# Antibody mutations against a Glomeraceae EF-hand domain-containing protein

The target is an EF-hand domain-containing protein from Glomeraceae: MSLNNNNISNDDENFLKDFLKDFYRQIIKIENYKKIENILIDWIKDYFIIKEKNSLMILQLMENHEEKENWFSSLIGFFYEFDIDDNNIMDKNKSLNFYLLSINNYKDKKLNSMYQLLNIIISKYLLSFYYYKDIISL

The starting antibody Fv, numbered sequentially along each chain, is: VH: QVQLQESGGGLVNLGGSMTLSCVASGFPFRFYSMSWVRQTPEKTLELVAAIRGREGKKYYPDTLKGRVTISRDNAKKTLYLQMSSLNFEDTALYYCARITNGLHLLTYWGQGTTVTVSS VL: DIELTQSPPSLPVSLGDQVSISCRSSQSLVDSRGNNLLHWYLQKPGQSPKLVIYKASKLYSGVPDRFSGSGSGTDFTLKISRVAAEDLGLYFCSQYLQSPYTFGSGTKLEIK

Predicted complex (target, then binder):
């Protein structure tokens, strides 16, 4: 029972699109910038509990998606920056590369979808906190 | 539809060994951490073992280490519990349970299989 | 090991009553992000346990809103505003802060 040989199911596709949109909505709601990353981590954990989704499966669906670089590189980067479900997958270099991927791809191309726009905005936002942590760590 | 079906329980002699099985369906078994939880005749719940879905790391309470082994066969979607050196305190209803990775929540439980240790 | 002590061990009720069940932890259950890693399960007669509340206060999917959870640190409470027949059974708290993950002693909710 494979969900991602060459095709993703419609239900899985809709979930990934909704997850991206809902993650963006959380970013714009947050008022406490000092705790932004912790709020987003806990939000994802709660989101997956309610939606009855497994974080490693969702990561695999995003990484195998035909638009992974244009639509999901921000979320993939976030999963590798933080150990959301204690899965021991943390990789900061991989995370940074994924955040930059959406930004670098945009430089040479027109925007083709709302999901690409959201991905770029989220990548830039998360990247700013990546660098901000280095600046303020003293 | 998530389903967990335990089997392999029954009557076993003091000091004996047995293996419990749990067949899973309705979810992508290989991604999920799984656990065995037992309920004693006094109705207390105890974690017996757990196993991660990704790297397969195993967890045991100190009191059970050395005589309990959890394992999984992802191709068969089956979880196993091997127990040896059984004593009267091992008499219980043994549940197979699925763990939600984020918070180790036991979100689905099977019906259980009863182990009775007798002399 | 983190010990969880529930009270009362048995709670006789009439349908429609408001009830409270207590869980006390031997150690704080607060993680580094401020979450209380305390969960509540209900085992109805003849059934396996089912998740009711997670992280002290969050209702699991499909759980009626007459259930609520509160508390922080070491003292936690599950409340039912109007007990229904399907709410009867054995309630367990559990903790996920520290391995081995442990369960509370149990509270039986039963008809008077």
């Amino acid at each position: 029972m494979s969900l991602n040989n060459n095709n993703i199911s419609n239900d899985d596709e809709n979930f990934l699109k909704d997850f991206l949109k809902d993650f963006y909505r959380q970013i714009i709601k947050i008022e406490n910038y000092k705790k932004i990353e912790n709020i987003l981590i806990d939000w994802i954990k709660d989101y997956f509990i309610i939606k009855e989704k497994n974080s490693l499966m969702i990561l695999q669906l995003m990484e195998n998606h035909e638009e992974k670089e244009n639509w999901f590189s921000s979320l993939i980067g976030f999963f590798y920056e933080f150990d959301i479900d204690d899965n021991n997958i943390m990789d900061k270099n991989k995370s940074l590369n994924f955040y930059l991927l959406s930004i670098n791809n945009y430089k040479d191309k027109k925007l083709n979808s709302m999901y690409q726009l959201l991905n770029i905005i989220i990548s830039k936002y998360l990247l700013s906190f990546y660098y901000y942590k280095d600046i303020i760590s003293l | 539809q998530v389903q967990l079906q335990e089997s392999g329980g029954g009557l076993v002699n003091l000091g004996g060994s047995m293996t419990l099985s749990c067949v899973a369906s309705g979810f992508p078994f290989r991604f999920y951490s799984m656990s065995w939880v037992r309920q004693t005749p006094e109705k207390t719940l105890e974690l017996v073992a757990a196993i991660r879905g990704r790297e397969g790391k195993k967890y045991y309470p100190d009191t059970l280490k050395g005589r309990v082994t959890i394992s999984r066969d992802n191709a068969k979607k089956t979880l196993y519990l091997q127990m040896s050196s059984l004593n009267f305190e091992d008499t219980a209803l043994y549940y197979c349970a699925r763990i939600t990775n984020g918070l180790h929540l036991l979100t689905y439980w099977g019906q259980g299989t009863t182990v009775t240790v007798s002399s | 090991d983190i010990e969880l002590t529930q009270s009362p061990p048995s709670l006789p009720v009439s349908l429609g009553d408001q009830v409270s069940i207590s869980c006390r932890s031997s150690q704080s259950l607060v993680d580094s992000r401020g979450n209380n890693l305390l969960h509540w399960y209900l085992q109805k007669p003849g059934q396996s346990p089912k998740l009711v509340i997670y992280k002290a206060s969050k209702l699991y999917s499909g759980v009626p809103d007459r259930f609520s959870g509160s508390g922080s640190g070491t003292d936690f409470t599950l409340k039912i505003s109007r007990v229904a027949a399907e709410d009867l059974g054995l309630y367990f708290c559990s903790q996920y802060l520290q391995s081995p993950y442990t369960f509370g002693s149990g509270t039986k909710l039963e008809i008077k």

Every structure and binding effect here is computed, not measured.

## Trial 1

Heavy-chain G102Q with light-chain N35R likely makes a much looser binder. In CDR-H3, Gly102's backbone hydrogen bond to target Asp85 gives way to packing against Asp85 and Asp86. In CDR-L1, Arg35 turns a hydrogen bond with target Asp42 into a salt bridge, but sits near the target's positive Lys45. Repulsion may offset the new charge pair.

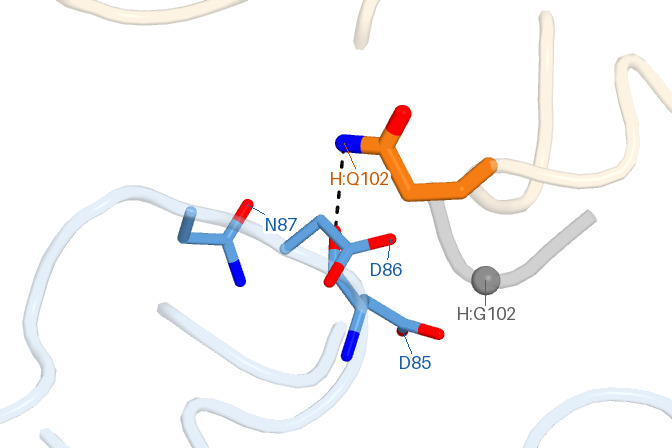
Heavy-chain G102Q by target Asp85, Asp86 and Asn87, with the old side chain gray, the new one orange and target residues blue. The close-ups each come from a single predicted structure, whose polar contacts are dashed; the text counts only contacts that most of the models share.

## Trial 2

Heavy-chain T100G and G102E with light-chain Y96T are predicted to make the antibody bind far worse. Glu102 trades the Asp85 bond for a salt bridge to target Lys45 and a hydrogen bond to Ser55. Gly100 loses threonine's packing on target Ile49, and light-chain position 96 has no steady contact either way. Glycine may also loosen CDR-H3.

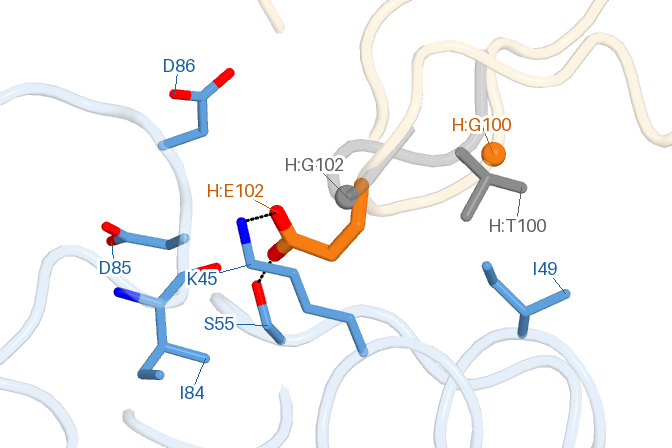
Heavy-chain G102E and T100G near target Lys45, Ile49, Ser55 and Asp85.

## Trial 3

If I had to sum up the prediction for heavy-chain Y108T with light-chain Y54F in a word, it'd be neutral. Thr108 drops the hydrogen bond to target Glu52, but light-chain Tyr60 picks one up. Phe54, in the framework, keeps packing on target Ile49 and adds Asp46 and Ile50, so the hydroxyl there looks dispensable. The starting design remains the running best.

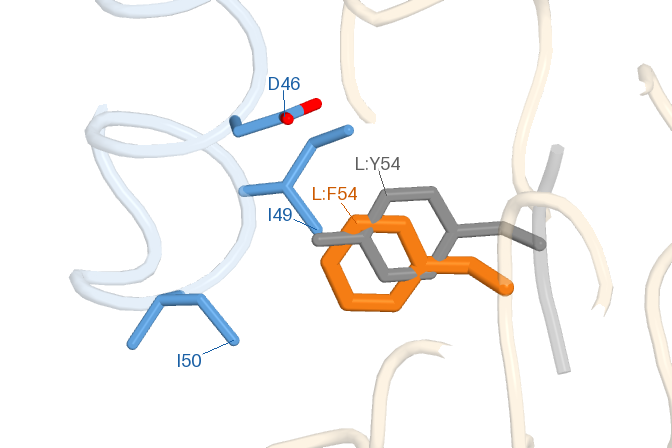
Light-chain Y54F beside target Asp46, Ile49 and Ile50.

## Trial 4

Heavy-chain R52G and R54K with light-chain Y54E are likely a major setback. Previously, CDR-H2 Arg52 bonded to the target's Asp86 backbone, Arg54 lay against Leu56, and light-chain Tyr54 against Ile49. The variant has no reliable pose, but putting a carboxylate beside hydrophobic Ile49 is a plausible cost.

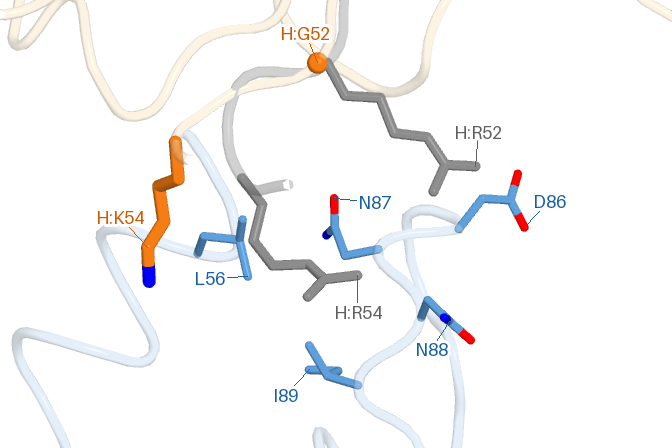
Heavy-chain R54K and R52G, laid onto the earlier pose, near target Leu56, Asp86 and Asn87.

## Trial 5

With heavy-chain E55N, G102H and L103Y, the complex is predicted to form more readily. His102 gives up the Asp85 backbone bond, packs against target Lys45, Phe48 and Ile84, and hydrogen-bonds to Ser55. A ring with polar nitrogens plausibly suits this mixed surface better than glutamine or glutamate. Tyr103 rests on target Lys45, where leucine touched Ile49. Asn55 makes no steady contact, and its predecessor only grazed target Asn88. All three carry forward into the new running best.

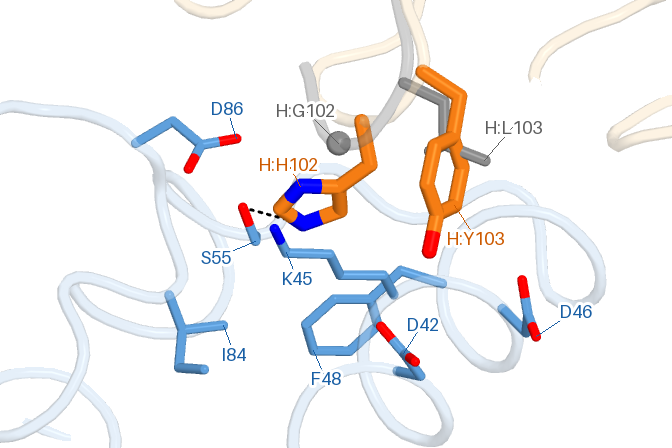
Heavy-chain G102H and L103Y among target Lys45, Phe48, Ser55 and Ile84.

## Trial 6

For heavy-chain P28L with light-chain K58Y, the computed effect is unfavorable for binding. In CDR-H1, Leu28 keeps proline's contact with target Met57 and adds Leu3. In CDR-L2, Tyr58 hardly reaches target Asp46, with which lysine formed a salt bridge. Either that loss or giving up proline's rigidity could contribute.

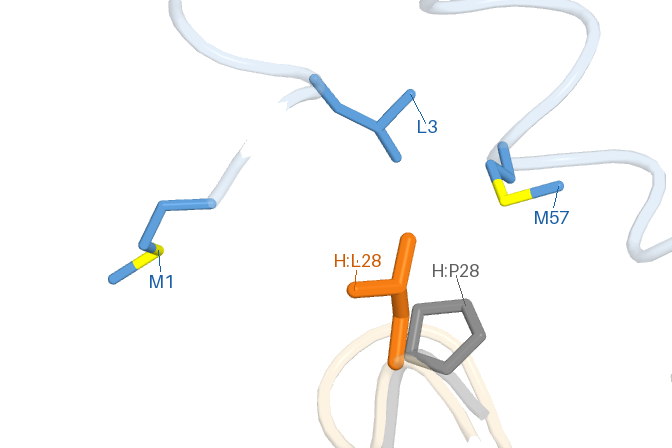
Heavy-chain P28L near target Met1, Leu3 and Met57.

## Trial 7

Light-chain R33K and Y54N likely make a far looser binder than the running best. Arg33 had packed on target Asn38 and paired with Asp42, while Tyr54 covered Ile49. No dependable pose emerges. Lysine keeps the charge but lacks arginine's broad hydrogen-bonding head, and asparagine offers little hydrophobic surface, so both are suspects.

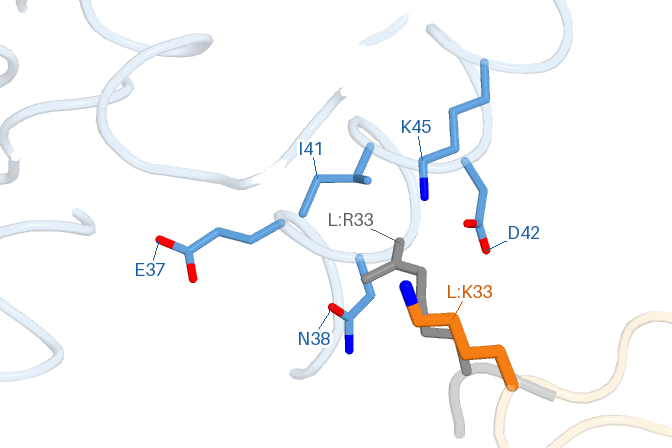
Light-chain R33K near target Asn38, Asp42 and Lys45.

## Trial 8

Heavy-chain R54K and T100M are predicted to leave the antibody binding about the same. Lys54 stays on target Leu56 but loses Asn87, and Met100 touches Ile49 as threonine did. Neither is kept, though this suggests R54K was not the main problem in trial 4.

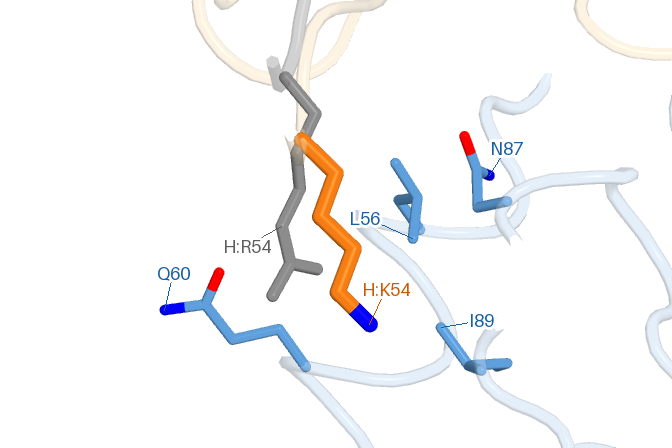
Heavy-chain R54K near target Leu56 and Asn87.

## Trial 9

My short summary of the prediction for heavy-chain F31I, Y32R and R54H is much worse. Ile31 retains the backbone bond to target Asn54 and contact with Met57, but loses phenylalanine's reach to Leu56 and Gln60. Heavy-chain Pro28 also leaves Met57. Arg32 gains a hydrogen bond to the target's Glu52 backbone, and His54 one to Asn87. These apparently cannot replace the lost packing.

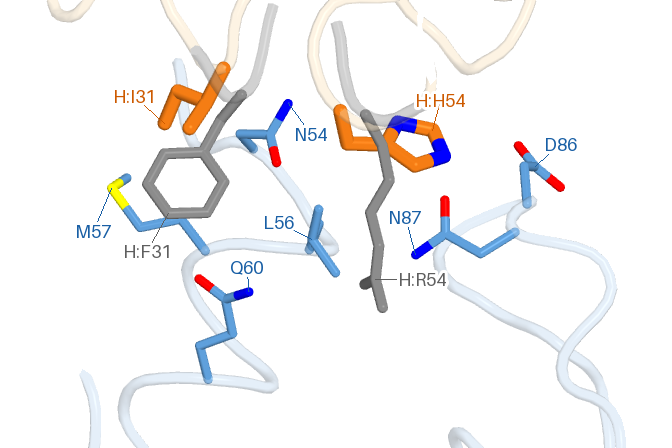
Heavy-chain F31I and R54H near target Asn54, Leu56, Met57, Gln60 and Asn87.

## Trial 10

Heavy-chain F31Y, R54V and T107S are likely a wash. Tyr31 preserves phenylalanine's contacts and adds a hydrogen bond to target Gln60, supporting the idea that the ring matters. Val54 still touches target Leu56, though not Asn87, and position 107 has no steady contact before or after. The trial 5 design stays the running best.

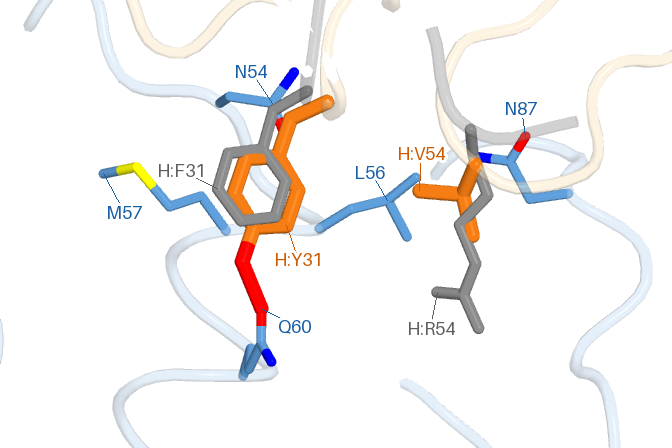
Heavy-chain F31Y and R54V near target Leu56, Met57 and Gln60.

## Trial 11

With heavy-chain Y108R and light-chain R33L, the complex is expected to form less readily. Arg108 converts the hydrogen bond with target Glu52 into a salt bridge. Leu33, shorter and uncharged, only brushes target Asn38 and Asp42. I suspect the lost Asp42 salt bridge, though it isn't tested alone.

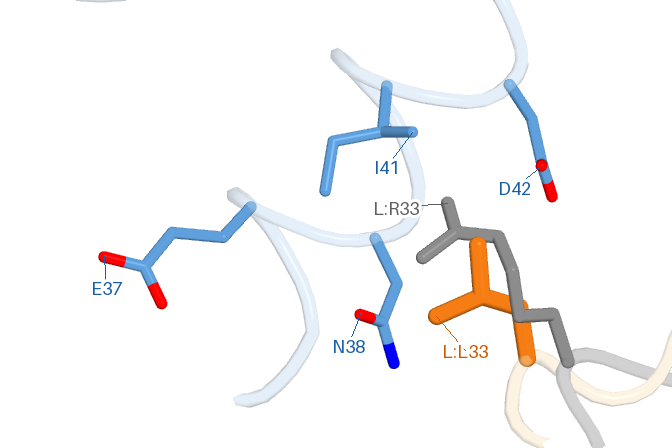
Light-chain R33L near target Asn38 and Asp42.

## Trial 12

For heavy-chain R52K, N101D and L106F, the computed effect is favorable for binding. Where Arg52 now scarcely touched target Asp86, Lys52 hydrogen-bonds to the backbone of Asp85 and Asp86, a natural fit for an amine in an acidic loop. Asp101 swaps a bond to target Ser55 for packing on Asp85, which hardly explains a gain. Position 106 still has no steady contact. Heavy-chain His102 exchanges its Ser55 bond for one to the target's Lys53 backbone. All three mutations join the running best.

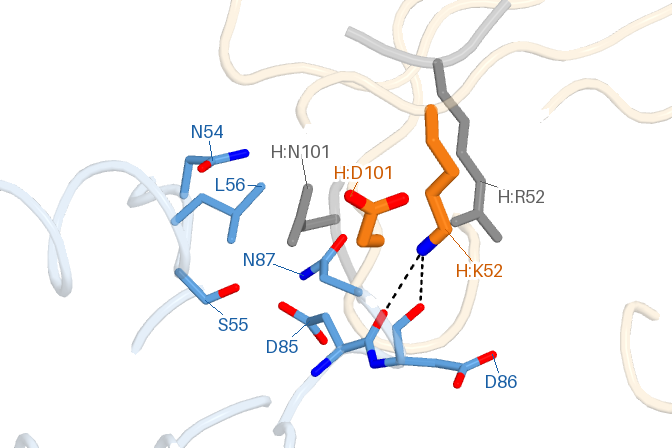
Heavy-chain N101D and R52K near target Ser55, Asp85 and Asp86.

## Trial 13

Heavy-chain R54I with light-chain K58E likely makes a tighter binder, and both carry forward. Ile54 keeps target Leu56, a good hydrophobic partner, but loses Ile89. Glu58 makes no steady contact, while lysine by now only packed on target Asp46, so a positive charge there seems unnecessary. Heavy-chain Arg30 and Lys52 gain hydrogen bonds to target Gln60 and Asn87, respectively, so the benefit may be indirect.

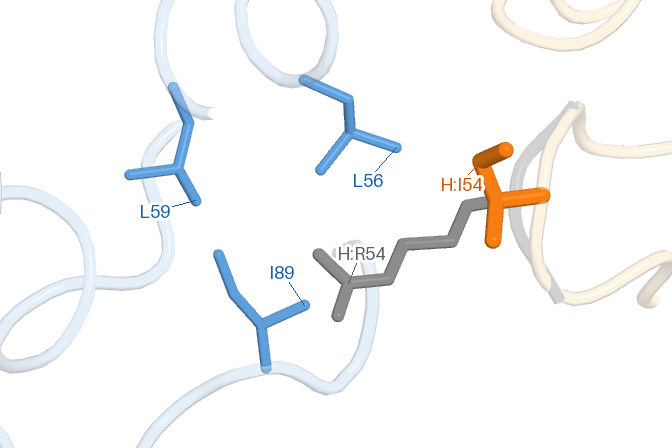
Heavy-chain R54I near target Leu56, Leu59 and Ile89.

## Trial 14

Heavy-chain F31I, Y32N and Y103M are predicted to make the antibody bind far worse. They remove the rings of Phe31 from target Leu56, Met57 and Gln60, Tyr32 from Asn54, and Tyr103 from Lys45 and Ile49. Tyr103's hydroxyl had also bonded to target Asp42. With no trustworthy pose, lost aromatic packing is only an inference, though it echoes trial 9.

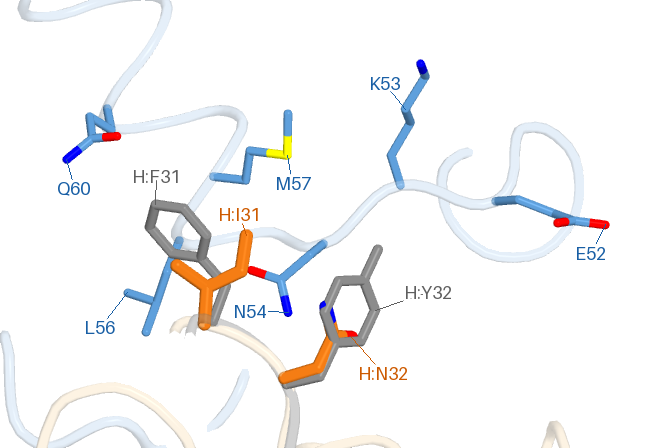
Heavy-chain F31I and Y32N, laid onto the earlier pose, near target Asn54, Leu56, Met57 and Gln60.

## The final design

The overall best comes from trial 13, with a confidently modelled interface and predicted binding far better than the start. It carries heavy-chain R52K, R54I, E55N, N101D, G102H, L103Y and L106F, plus light-chain K58E.

Its sequence is: VH: QVQLQESGGGLVNLGGSMTLSCVASGFPFRFYSMSWVRQTPEKTLELVAAIKGINGKKYYPDTLKGRVTISRDNAKKTLYLQMSSLNFEDTALYYCARITDHYHLFTYWGQGTTVTVSS VL: DIELTQSPPSLPVSLGDQVSISCRSSQSLVDSRGNNLLHWYLQKPGQSPKLVIYKASELYSGVPDRFSGSGSGTDFTLKISRVAAEDLGLYFCSQYLQSPYTFGSGTKLEIK

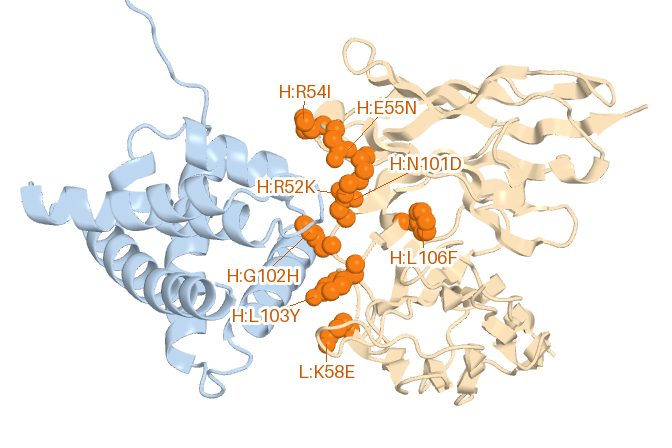
The final complex, with the target pale blue, the antibody pale orange and changed side chains as orange spheres.

## What this target wants

Since mutations come in groups, each positional preference is an inference. The predictions favor rings against the target's helices: phenylalanine or tyrosine at heavy-chain 31 over Leu56 and Met57, histidine at heavy-chain 102 by Phe48, tyrosine at heavy-chain 103 along Lys45, and tyrosine or phenylalanine at light-chain 54 on Ile49. Heavy-chain 54 tolerates several side chains that reach Leu56, with isoleucine in the best design.

Around that packing, they favor hydrogen-bond donors facing acidic regions: heavy-chain Lys52 at the target's Asp85–Asn87 loop, light-chain Arg33 and Asn35 at Asp42, and the unmutated light-chain Lys55 at Asp46.

They disfavor removing the CDR-H1 rings, putting glutamate or asparagine at light-chain 54, and replacing light-chain Arg33. They also warn against chasing salt bridges, since new ones to target Asp42, Lys45 and Glu52 all appear in variants predicted to bind worse.